Interviewer: What surface does this minibinder cover on its target, a SOUL heme-binding protein from Flavobacteriales? Here are the sequences.

Target: MENKFINLFNIKERFKYFSFFIFLIPLFMCAQSETQRFDLIKTFEGVEIRYYPPSTMIKYVSDNNSGFGYLFNYISGKNSLNQKISMTTPVHMQKLSDNKSSMEFVLPSKIKIDSAPQPENKDLELYLSEGQYYGVIKYSGYTSFEKEKKFTEELKQKLISNNIKVTGGSKILVYNSPYKFFNRKNEIILPIIY

Starting binder: EFEEKMKKLMEELKEALKKGDEEKIEKVMKEMYLLAVKEGKMEEFLELFQKFLDKNSYLTGQEFINVQNDYYMMKAHYLNQ

Co-folded model of the target and the binder:
Amino acid sequence: MENKFINLFNIKERFKYFSFFIFLIPLFMCAQSETQRFDLIKTFEGVEIRYYPPSTMIKYVSDNNSGFGYLFNYISGKNSLNQKISMTTPVHMQKLSDNKSSMEFVLPSKIKIDSAPQPENKDLELYLSEGQYYGVIKYSGYTSFEKEKKFTEELKQKLISNNIKVTGGSKILVYNSPYKFFNRKNEIILPIIY
Amino acid sequence: EFEEKMKKLMEELKEALKKGDEEKIEKVMKEMYLLAVKEGKMEEFLELFQKFLDKNSYLTGQEFINVQNDYYMMKAHYLNQ
């Protein structure tokens, strides 16, 4: 198997080699969405400690449901430059109260705060996030209030037991890009002092 | 035919949503996406799925919201690449 299949790939891959399992994942080759950058600092007990450098964010706070449509309109050209902006991953979500939530998109790293187009919808907030350390726990499948509560408590307990102080409320990071459908990923993040 | 296969999958999705069967919902969503990619018909898929969401807007609950978010994220990633 190896010699015959390697020879076929060698003819096509004279400059580079790829895994011979590529036949299952054409959409893996098509996935170009940028992922928000972070520095992985430490991993323990299924928790990651990450540093998130400043990123340009566009945020909507709603009284009821998702602000996805308003954020989508912004990246689709409803902004001061009529500029189409590439979608990234993850989407940041946070429940602020019983009837208030926020949703945020991370703008592509090539778009700096000083050059980012202003939203036409004045209810959107364009801002540069602060560099911040987070404790992170991952879970799969669709999210729910019950899962959010369970994993937030698990994360808090693991951080506390490791002498890491939590400094704020949780966010949910949702990774629903085309190449992620094989293993849907969600994360709870908690801001910490590290 | 692509449209016939997609309509069958959307009917399966509707039944899974009514039952709150999270595992089946995720499976069917994945199957629809992979079919659209395989056939090179993402725009046709997105149009059909928008109609599906509109027709079934009476459905409520976290599972339907999750499916709506999947749709919008797929749409955003495809159109804003």

Designer: The binder's second and fourth helices cover an aromatic-rich surface, running from the target's loops at Tyr142 and Phe181 to its helix bearing Phe68 and Phe72. All structures and outcomes here are computed, with no experiment behind them. Each design is compared with the best so far, the reference.

Interviewer: Take E22D/M73K. Binder Glu22 hydrogen-bonds to the target's Tyr142 backbone and pairs with Lys147, while binder Met73 lies against Phe68, Val91, Val174 and Asn176.

Designer: The pair is predicted to diminish binding, and the complex has no reliable arrangement. Aspartate may fall short, or lysine's charge may suit a largely nonpolar patch poorly; the two cannot be separated.

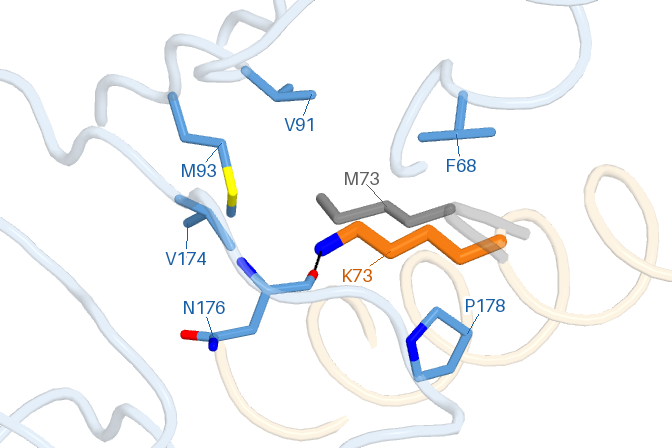
M73K near target Phe68, Val91 and Asn176, with the old side chain gray, the new orange and target residues blue. In every panel, a dashed line is a polar contact in that particular model; the text follows the consensus of the predictions, so the two can differ.

Interviewer: What about K30F, where the binder's lysine rests against target Phe181 and Phe182?

Designer: Predicted binding is about the same, so the reference stands. Phenylalanine meets the same rings, which suggests lysine's hydrocarbon stem already serves.

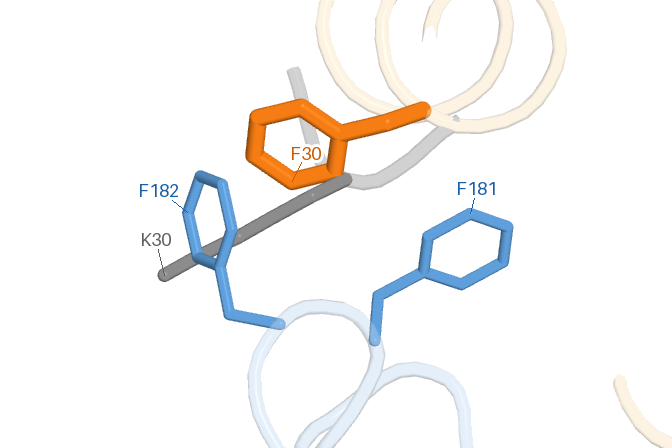
K30F beside target Phe181 and Phe182.

Interviewer: E22R reverses the charge facing target Lys147. What happens?

Designer: It is expected to hurt, and no dependable binding position emerges. Arginine probably replaces attraction with repulsion, and this time the substitution at position 22 acts alone.

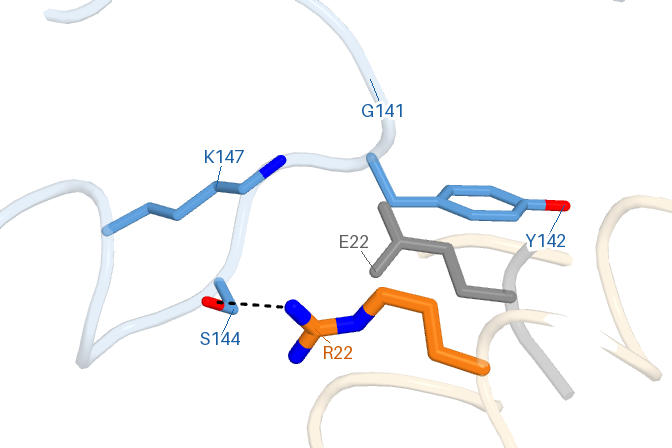
E22R near target Tyr142 and Lys147.

Interviewer: Q81N shortens the binder's last residue, which only grazes target Ser86.

Designer: The predicted effect is positive, and this becomes the reference. Asn81 hydrogen-bonds to the target's Ser33 and Met87 backbone and nestles against Met87. The shorter side chain seems to put its amide within reach of these partners.

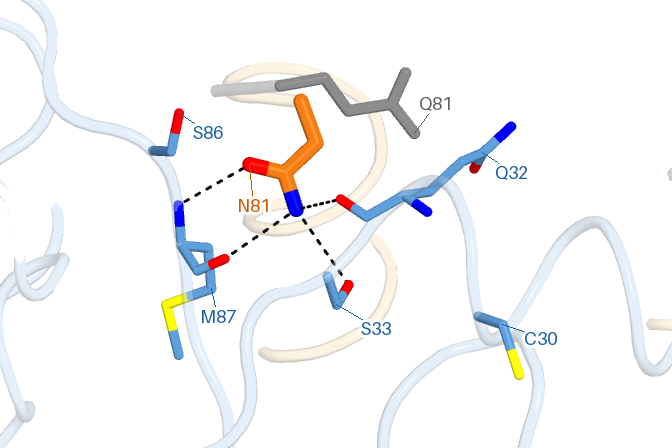
Q81N near target Ser33, Ser86 and Met87.

Interviewer: And Y33H? Binder Tyr33 touches target Pro178 and hydrogen-bonds to its backbone.

Designer: The prediction hardly moves, and tyrosine stays. Histidine loses that bond but contacts Pro178 and Phe181, so a smaller ring apparently suffices.

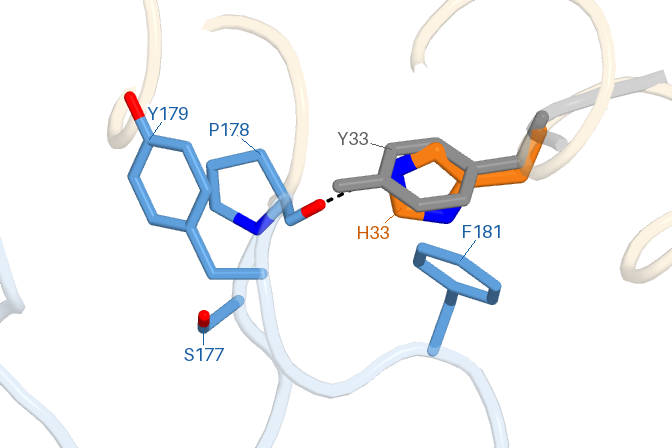
Y33H near target Pro178 and Phe181.

Interviewer: E22T/N81G changes the binder's partner for target Lys147 and the asparagine bonded to Ser33 and Met87.

Designer: Together they are predicted to diminish binding and are dropped. Thr22 still meets target Tyr142 but has no salt bridge, and Gly81 merely brushes Ser86. Either loss of polar partners could be responsible.

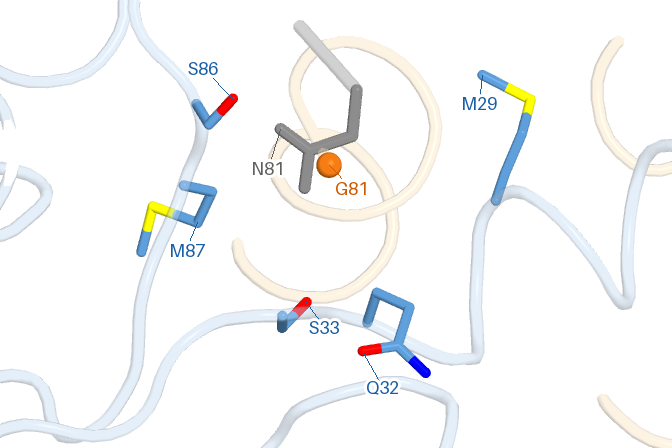
N81G near target Ser33, Ser86 and Met87.

Interviewer: How does I25L/M73L fare? Binder Ile25 touches target Tyr142, and Met73 touches Phe68, Val91 and Asn176.

Designer: No real change is predicted, so the reference is kept. Leu25 retains Tyr142, and Leu73 retains Phe68 and Asn176 without reaching Val91. Both sites appear to tolerate a similar nonpolar side chain.

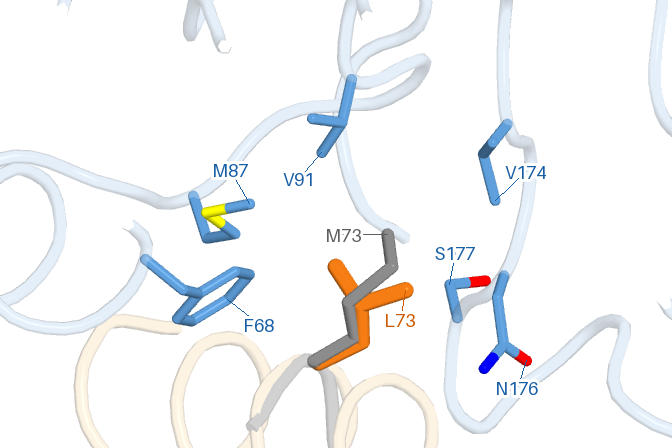
M73L near target Phe68, Val91 and Asn176.

Interviewer: In E63M/N80L, binder Glu63 has no consistent target contact, while Asn80 touches the target's Ile75 and Lys84 and hydrogen-bonds to the Ile75 and Ile85 backbones.

Designer: This design is predicted to boost binding and takes over as the reference. Met63 reaches target Tyr142, and Leu80 lies against Ile75, Ser76 and Lys84. Added nonpolar contact plausibly outweighs the lost hydrogen bonds, though neither substitution can be credited alone.

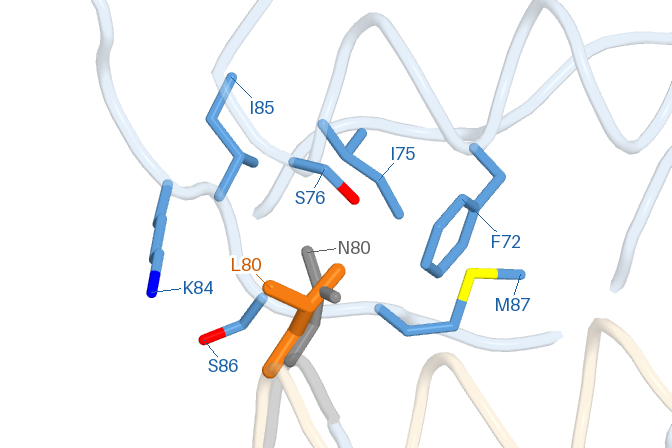
N80L near target Ile75, Ser76 and Lys84.

Interviewer: K75A trims a binder lysine that leans on target Phe72.

Designer: The predicted effect is strongly negative, with no trustworthy placement of the binder. Lysine's long stem and charge could both suit an aromatic ring, but that contact hardly explains so large a drop.

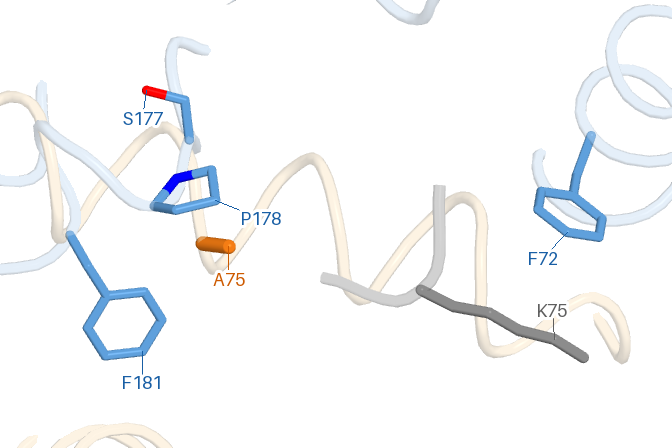
K75A near target Phe72, with the variant laid onto the earlier design's pose.

Interviewer: What of D70I? Binder Asp70 hydrogen-bonds to target Tyr142 and Asn176 and forms a salt bridge with Arg184.

Designer: That is expected to hurt badly. Isoleucine still touches Tyr142 but can make none of those polar bonds, and binder Glu26 also loses its bridge to Arg184. New contacts elsewhere with target Phe181 and Phe182 do not seem to compensate.

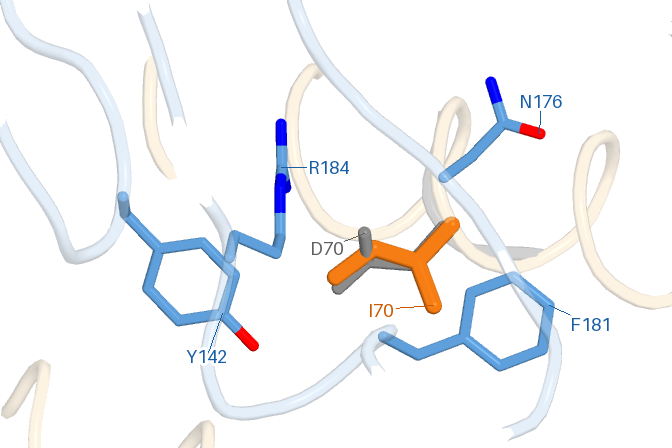
D70I among target Tyr142, Asn176 and Arg184.

Interviewer: And D70T, putting a small polar residue in place of that same aspartate?

Designer: It too is predicted to diminish binding, though less severely. Threonine touches target Phe181, while aspartate's bonds and the Glu26 bridge again disappear. Polarity alone seems insufficient; the site probably needs the carboxylate.

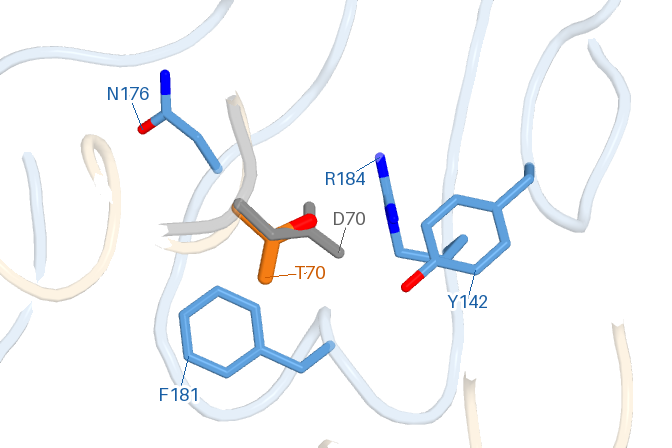
D70T among target Tyr142, Phe181 and Arg184.

Interviewer: I65V/K75N alters binder Ile65, which touches target Asn65, and Lys75, beside target Phe72.

Designer: The predicted effect is sharply negative, and the binder's position is left uncertain. Losing lysine is the likelier cause, given K75A, but valine may contribute.

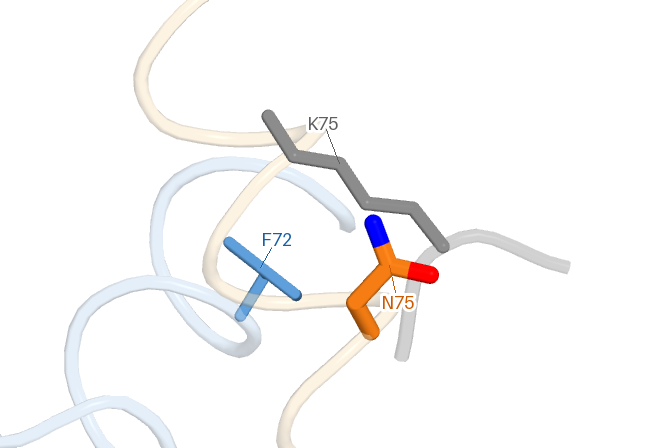
K75N near target Phe72, with the variant laid onto the earlier design's pose.

Interviewer: K75E/L80E puts acids where the binder's lysine meets target Phe72 and its leucine meets Ile75, Ser76 and Lys84.

Designer: Expect it to hurt greatly. Glu75 finds no lasting partner, and Glu80 only skims the target from Lys84 to Met87. Both give up nonpolar contact, and either could account for the predicted loss.

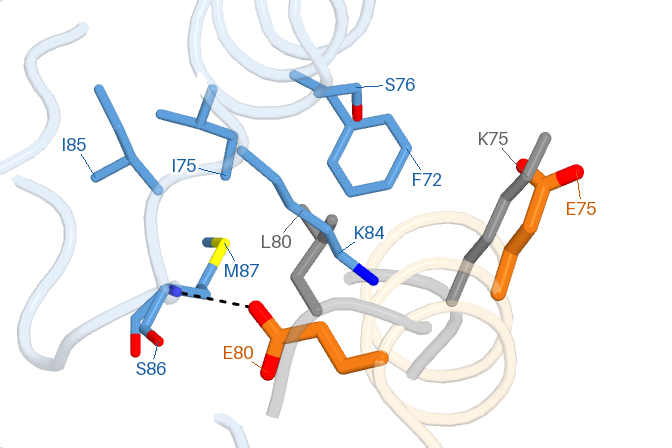
L80E and K75E near target Phe72, Ile75 and Lys84.

Interviewer: What does Y72M do? Binder Tyr72 covers target Phe68, Gly69 and Phe72.

Designer: Its predicted effect is neutral, and tyrosine remains. Methionine still meets both phenylalanines, so nonpolar bulk may matter more here than a ring.

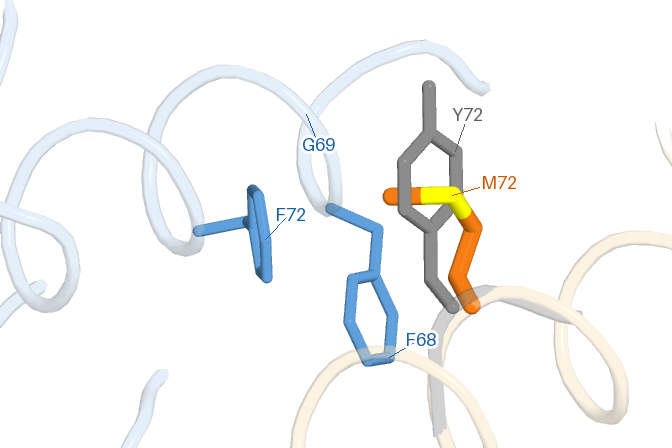
Y72M against target Phe68, Gly69 and Phe72.

Interviewer: E22Y/K75W brings aromatics to the binder sites facing target Tyr142 and Lys147, and target Phe72.

Designer: The combination is predicted to diminish binding substantially. Tyr22 just grazes target Ser144, Trp75 makes no stable contact, and binder Tyr72 loses Gly69 and Phe72. Large rings apparently cannot stand in for this charged pair, though each one's share is unclear.

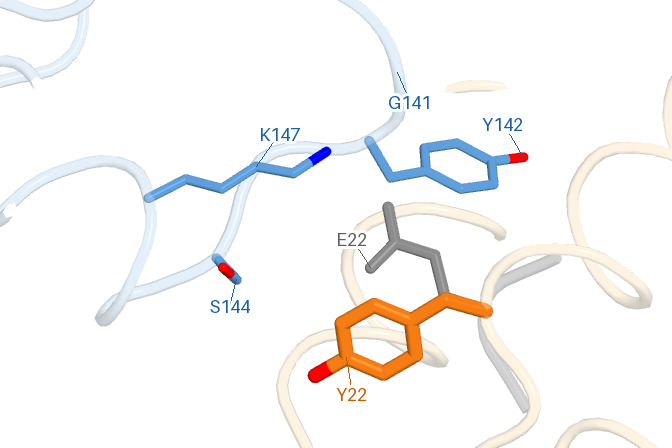
E22Y near target Tyr142, Ser144 and Lys147.

Interviewer: Consider H77F/L79E. Binder His77 contacts target Met87 and Pro178, while Leu79 only brushes Phe72.

Designer: This is expected to help, making it the reference. Phe77 keeps those contacts and adds target Ser33, Ser177 and Tyr179, while Glu79 remains marginal. Phenylalanine probably fills this site better, although the substitutions are only seen together.

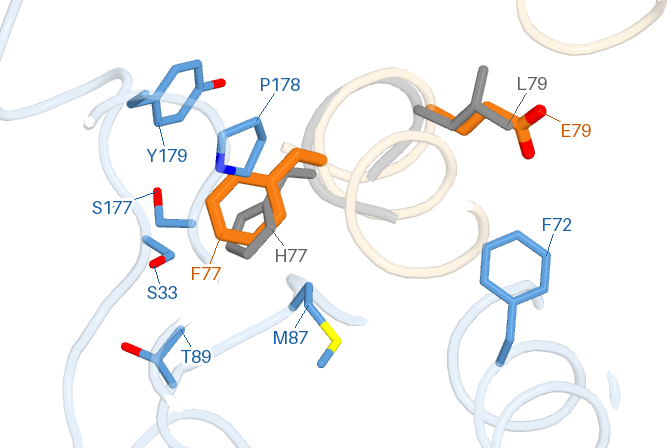
H77F and L79E near target Phe72, Met87, Pro178 and Tyr179.

Interviewer: Which design is best overall?

Designer: That one, carrying E63M/H77F/L79E/N80L/Q81N. Its interface is confidently modelled, and it is predicted to bind far better than the start.

Final binder: EFEEKMKKLMEELKEALKKGDEEKIEKVMKEMYLLAVKEGKMEEFLELFQKFLDKNSYLTGQMFINVQNDYYMMKAFYELN

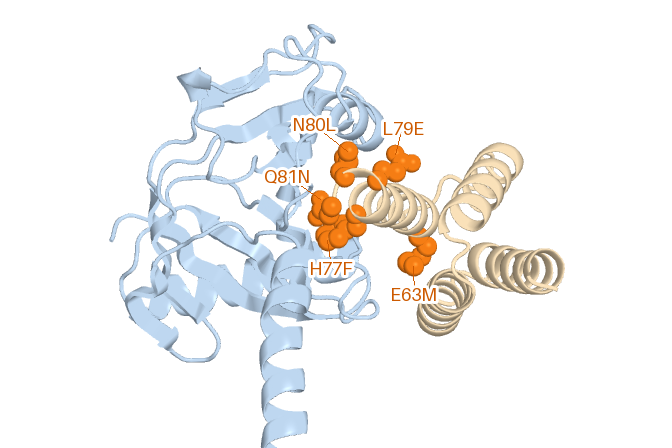
The final complex, with the target pale blue, the binder pale orange and side chains that differ from the start as orange spheres.

Interviewer: So what does this target want from a binder?

Designer: The predictions favor acids at binder positions 22 and 70: glutamate toward target Lys147 and aspartate toward Arg184, both bonding to Tyr142. They also favor lysine at 75 beside target Phe72, since every design replacing it fares far worse, and asparagine at 81 against the target's Met87 backbone.

Around these, the favored side chains are nonpolar: methionine at 63 on target Tyr142, phenylalanine at 77 by Met87 and Pro178, and leucine at 80 by Ile75, though each arrives in a paired substitution. Binder positions 25, 30, 33, 72 and 73 accept some alternatives that preserve their packing. Avoid reversing the charge at 22, removing the carboxylate at 70 or replacing Lys75, and, less certainly, putting charges at 73 or 80.